# Side-chain changes in a nanobody against an ACB domain-containing protein

The target was an ACB domain-containing protein from leotiomyceta.

Target sequence: MVAQSAEFTKATEESKKLKSKPNNDQLLKLYALYKIGTGEDFSKATAPGMFDMTGKAKYNAWKAEVEKGTKPEDAQKEYVKFVEELKSSLGFNA

Starting nanobody, numbered sequentially along the chain: EVQLVESGGGVVQPGGSLRLSCVASRITFSSHDFAWYRQTPGNQRDWLATIFSFGLEMYADSVKGRFTVSRDNAKNTVYLQMNSLRPEDTALYYCRDDDDGYWGQGTLVTVSS

Predicted starting complex, target first:
């Protein structure tokens, strides 16, 4: 079980207040970092079915981040950093 | 035990709006991602939108700007708000739990004048 930092928790709330919506690649990056940052175990992930294109994209994004060796604590920090970048590039409704 | 029930389908004129609901019978609703699909006769199911457990959404290009997916974790419910409906949107609409792969029974939307 992975404790979530206050910064990470804040970032998940702030990502919902962006003025412009992130594109799908940005969303998949947030997804992958979120899964690792919350301690989800990729070895238990169900591989997507042949026709499940969005499930395939999510699975592959999560897998790629795991293969980089990203640890939960670092994923939380990277999530926070990425949300700050999105606030700058997409705008933020405080 | 696990059951997804879609509702809110019906007959609507072109340019109209409908709001679909998907009620899930699950303890783990808040940690799961959900998606909407639709199917026309003779075709495979097409992905429309995904609502992530962390509250963000993804959309297929064909519905971007017209459809909005949302969730209410207190009610174990996922919504699909459909605006500016076209005859091409006529289909059986399915809710899916992306984490477990379960599908609902579908709700029919007919867009016709």
């Amino acid at each position: 079980m992975v404790a979530q930092s206050a910064e990470f928790t804040k970032a998940t709330e702030e990502s919902k207040k962006l003025k412009s919506k992130p594109n799908n690649d940005q969303l998949l990056k947030l997804y992958a970092l979120y899964k690792i940052g919350t301690g989800e175990d990729f070895s238990k992930a169900t591989a997507p079915g042949m026709f499940d294109m969005t499930g395939k994209a999510k699975y592959n994004a999560w897998k790629a981040e795991v293969e980089k060796g990203t640890k939960p604590e670092d994923a939380q920090k990277e999530y926070v950093k990425f949300v700050e970048e999105l606030k700058s590039s997409l705008g933020f409704n405080a | 035990e696990v059951q997804l029930v879609e509702s809110g389908g019906g007959v609507v004129q072109p340019g109209g709006s409908l709001r679909l609901s998907c009620v899930a019978s699950r303890i783990t609703f808040s940690s799961h991602d959900f998606a909407w699909y639709r199917q026309t006769p003779g075709n495979q199911r097409d992905w429309l939108a995904t609502i992530f457990s962390f509250g963000l959404e993804m959309y297929a290009d064909s519905v971007k700007g017209r459809f909005t997916v949302s969730r209410d974790n207190a009610k174990n419910t996922v919504y699909l708000q459909m605006n500016s409906l076209r005859p091409e949107d006529t289909a059986l609409y399915y809710c899916r739990d992306d984490d477990d792969g379960y599908w609902g029974q579908g709700t029919l939307v007919t867009v016709s004048s």

All structures and binding outcomes described here were computed, and none was measured in an experiment.

1. The first candidate made the change Y59F in the binder's CDR2, where the tyrosine only grazed target K21 and N24. Predicted affinity was essentially unchanged, and the starting design remained the baseline. The phenylalanine brushed the same two residues, which suggested that the hydroxyl group contributed little at this edge of the interface.

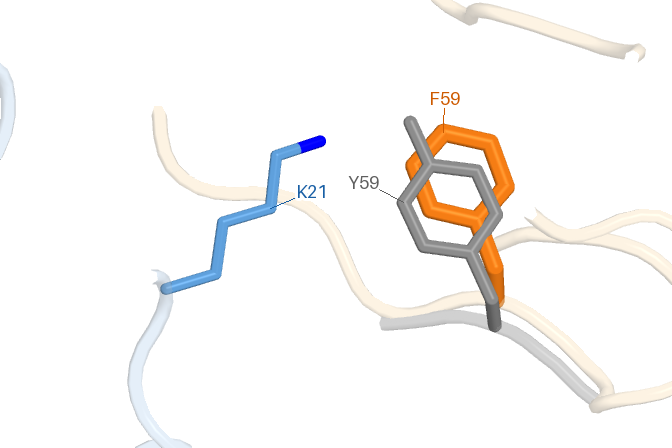
Y59F beside target K21, with the old side chain in gray, the new one in orange and the target residue in blue. These views use one predicted model apiece and draw its polar contacts as dashes; the discussion ignores those that don't recur across predictions.

2. G101L placed a side chain on a CDR3 glycine that had made no consistent contact with the target. The predicted effect was positive, and this candidate became the baseline. The leucine packed against target T46. Threonine offers a methyl group to nonpolar neighbors, so the gain probably came from covering a small surface that glycine could not reach.

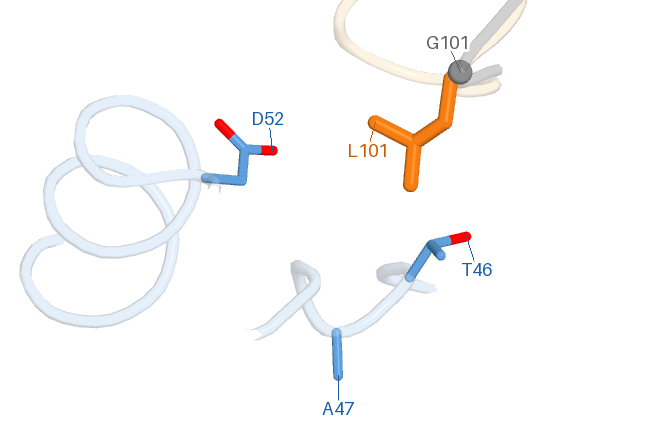
G101L with target T46, A47 and D52.

3. In CDR2, M58F replaced a methionine that lay against target N24, L27 and L28. The candidate was expected to be a much weaker binder than the baseline and was set aside. The ring kept contact with N24 and L27 but not L28. Both side chains are hydrophobic, so shape was the likelier cause: a slender, flexible methionine can follow a helix surface where a rigid ring fits poorly.

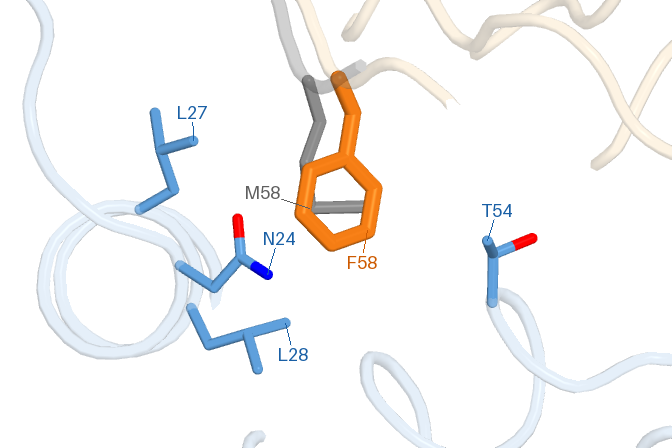
M58F with target N24, L27, L28 and T54.

4. The change F52L removed a CDR2 ring that rested on target Y31 and K58. A large predicted loss followed, and the phenylalanine stayed. Leucine touched Y31 but no longer K58, and a new contact between binder L56 and target L30 did not compensate. The broad ring may have been needed to cover both the tyrosine and the hydrocarbon stem of the lysine.

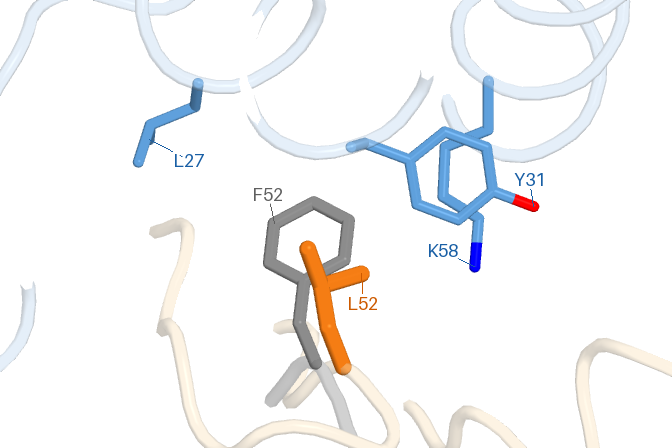
F52L with target L27, Y31 and K58.

5. D33Y exchanged a CDR1 aspartate, which formed a salt bridge with target K58, for tyrosine. This candidate underperformed the baseline by a wide margin in silico and was dropped. It could not be placed reliably on the target, so its contacts were unknown. A bulky, neutral ring would forfeit the charge pairing and might also crowd the lysine.

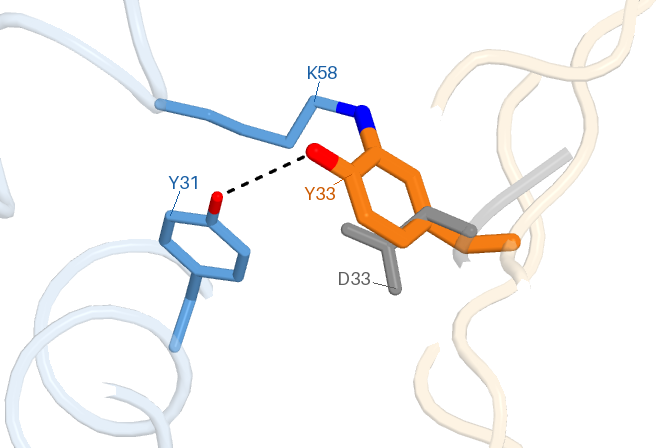
D33Y with target Y31 and K58.

6. Binder F54 in CDR2 nestled against target L30, Y31 and Y34, and the next candidate changed it to isoleucine (F54I). This was expected to reduce affinity sharply, so the baseline stood. No dependable binding geometry emerged. Isoleucine is nonpolar but shorter and branched near the backbone, and it plausibly could not fill a site that suited a flat phenyl ring.

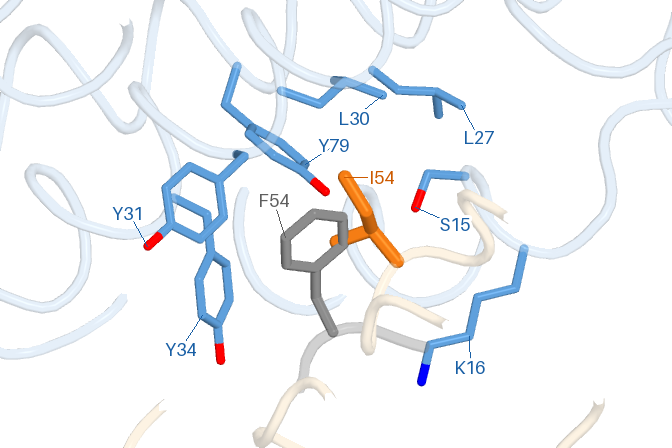
F54I amid target residues including L30, Y31 and Y34.

7. Two changes came together: L56F, at a CDR2 leucine touching target S15, K16 and L27, and R96P, at a CDR3 arginine salt-bridged to target D52. The predicted effect was strongly negative, and neither was kept. The arrangement of the complex was uncertain. Proline removes the positive charge and constrains the backbone, while phenylalanine demands more room than leucine, so either change or both could have been responsible.

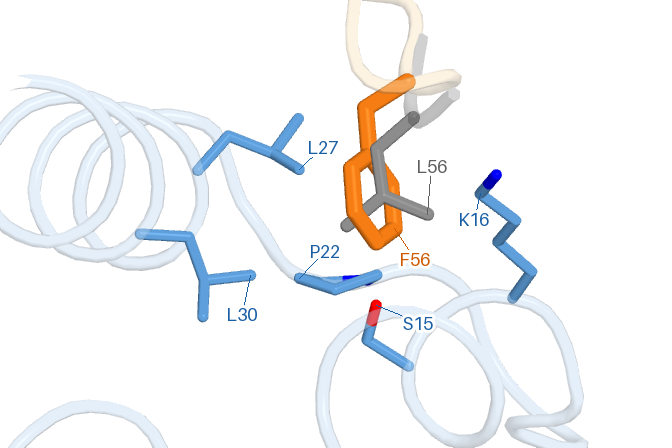
L56F with target S15, K16, P22, L27 and L30.

8. This candidate combined G55V, at a CDR2 glycine that skimmed target K16, with L101E, at the CDR3 leucine lying on target T46. It was expected to be a far weaker binder, and both changes were discarded. The valine packed against K16, whereas the glutamate made only glancing contact with target T46, A47 and P48. Valine may have strained a turn that needed glycine, or the loss of leucine packing may have mattered, but the two effects could not be separated.

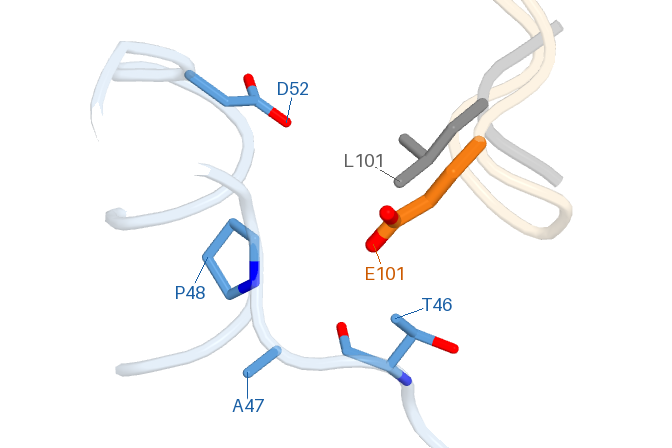
L101E with target T46, A47, P48 and D52.

9. F54Y added a hydroxyl to the CDR2 ring seated against target L30, Y31 and Y34. The result was a predicted loss, and the baseline kept phenylalanine. Tyrosine donated a hydrogen bond to the backbone of Y31 and still lay against Y34, but its packing with L30 and Y31 was gone. One polar bond apparently did not repay the nonpolar contact given up.

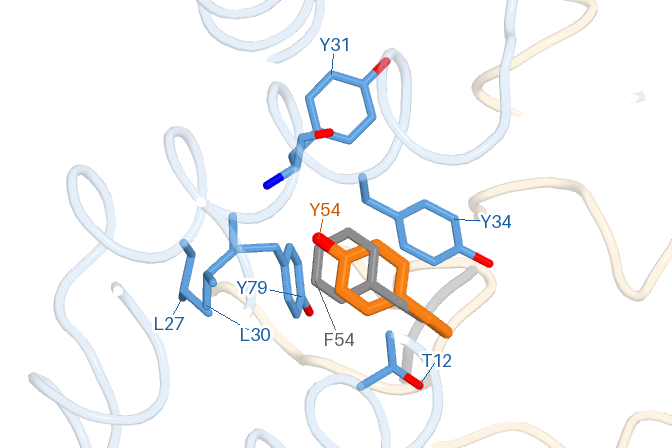
F54Y with nearby target residues, among them L30, Y31 and Y34.

10. F54H altered the same ring, the partner of target L30, Y31 and Y34, while Y59V shortened the CDR2 tyrosine at the fringe of target K21 and N24. The pair greatly underperformed in silico and was not carried forward. Histidine packed only against Y34, and valine had no lasting target contact. A smaller, more polar ring in a hydrophobic site was a plausible cause, although the valine could have contributed too.

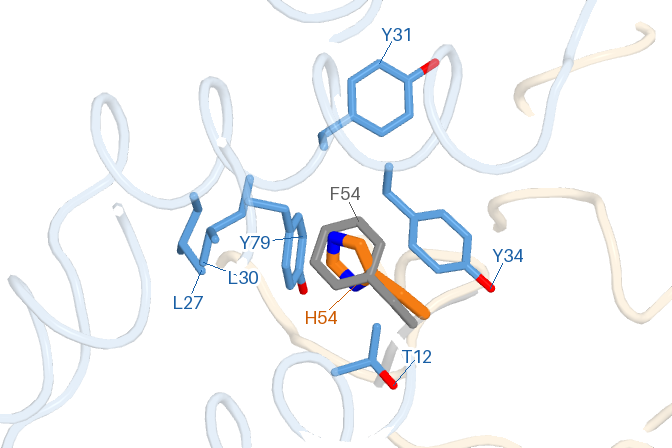
F54H surrounded by target residues including L30, Y31 and Y34.

11. In CDR3, D98T replaced the second binder aspartate that paired with target K58. The change was expected to reduce affinity substantially and was rejected. The modelled complex was too uncertain for contacts to be assigned. Threonine can form hydrogen bonds but has no charge, so loss of the salt bridge was the likely explanation.

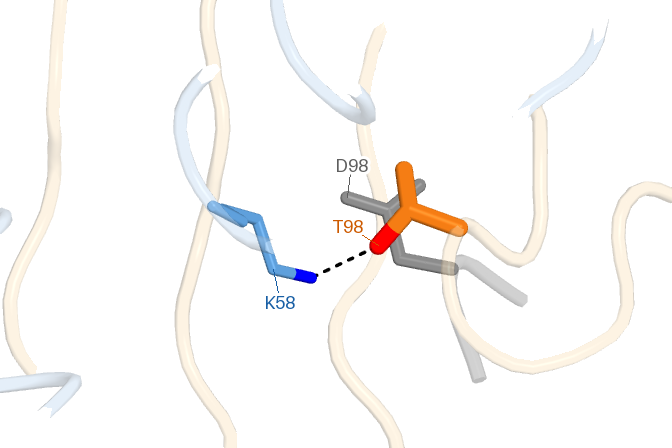
D98T with target K58.

12. The next candidate carried T28I, at a CDR1 position with no regular target contact, and S53A, at a CDR2 serine that lightly touched target Y34. Together they were expected to enhance affinity, and both joined G101L in the baseline. The isoleucine still made no regular contact, and the alanine still only grazed Y34. Elsewhere, binder Y37 lost a hydrogen bond to target T54, and binder M58 lost its packing with target L28. These contacts did not explain the gain, and neither change could be credited alone.

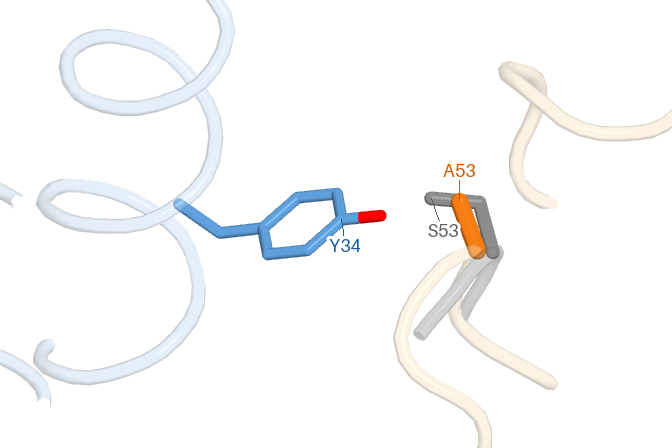
S53A with target Y34.

13. D98G removed the side chain from the CDR3 aspartate bridged to target K58. Against the new baseline the predicted loss was large, and the aspartate was retained. No trustworthy placement on the target was obtained. Glycine may have loosened the loop, but the similar result with threonine pointed to the missing negative charge as the shared cause.

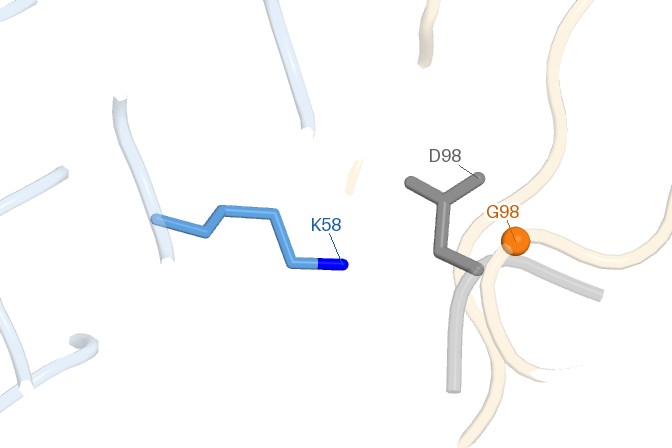
D98G with target K58.

14. E57Y put tyrosine in place of the CDR2 glutamate that formed a salt bridge with target K21. This candidate was expected to be a much weaker binder, leaving the baseline as it was. The tyrosine both hydrogen-bonded to K21 and packed against it. Contact therefore survived, but this loop lysine seemed to be better served by an opposite charge than by a neutral partner.

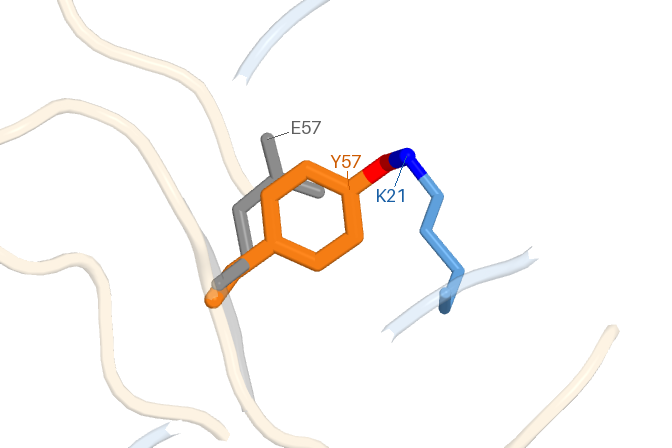
E57Y with target K21.

15. Binder D99 in CDR3 paired with target K35, and D99G deleted its carboxylate. The predicted effect was negative, and the change was not adopted. Glycine made no persistent contact with the target, so the lost salt bridge probably accounted for the result. The penalty was milder than for D98G, suggesting that the neighboring aspartates were not equally important.

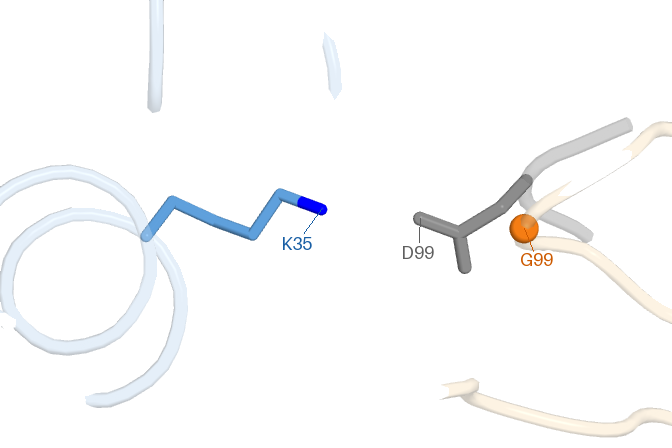
D99G with target K35.

16. Within CDR2, F54W enlarged the ring that met target L30, Y31 and Y34, and L56I reshaped the leucine that met target S15, K16 and L27. The candidate underperformed severely in silico, and neither change was kept. Tryptophan preserved the ring's contacts, reached target T12, hydrogen-bonded to target Y79 and made a backbone hydrogen bond with target K16. Binder Y37 also regained its bond to target T54, but the isoleucine lost target L27. The added contacts did not account for the outcome, which might have reflected the gap at L27, the cost of accommodating a larger ring, or both.

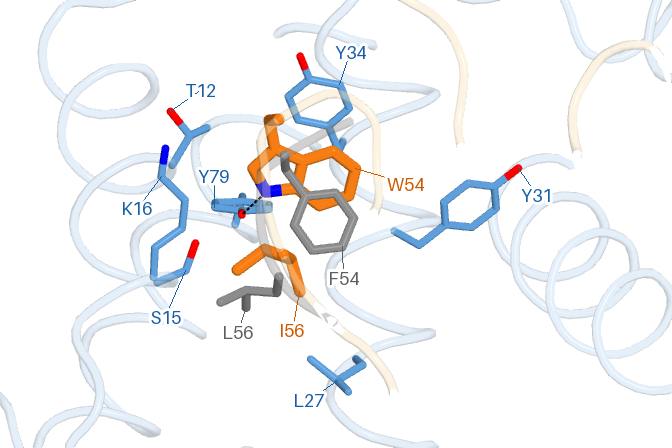
F54W and L56I with target residues including T12, K16, L27, Y31, Y34 and Y79.

The best design overall was candidate 12, which carried T28I, S53A and G101L. It was expected to be a much stronger binder than the starting nanobody, and its interface was predicted with confidence.

Final sequence: EVQLVESGGGVVQPGGSLRLSCVASRIIFSSHDFAWYRQTPGNQRDWLATIFAFGLEMYADSVKGRFTVSRDNAKNTVYLQMNSLRPEDTALYYCRDDDDLYWGQGTLVTVSS

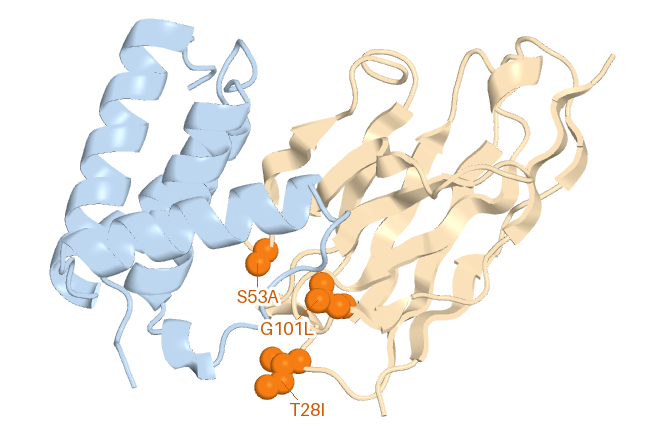
The whole final complex, with the target in pale blue, the binder in pale orange and the side chains changed by T28I, S53A and G101L as orange spheres.

The predictions favored a closely fitted nonpolar patch on the target's helices. Binder F52 covered target Y31 and K58, binder F54 met target L30, Y31 and Y34, and binder L56 and M58 shared target L27. Binder W47 lay on target T54, though it was never varied. Leucine at binder position 101 extended the packing to target T46, while isoleucine at 28 and alanine at 53 were favored as a pair, for no evident structural reason.

Around that patch, the predictions favored complementary charges: binder D33 and D98 for target K58, binder E57 for target K21, and binder D99 for target K35. Binder R96 paired with target D52, although its contribution was never isolated. The changes to avoid were those that neutralized the acidic residues or altered the size, shape or polarity of the central packing residues, even when the replacement offered new hydrogen bonds.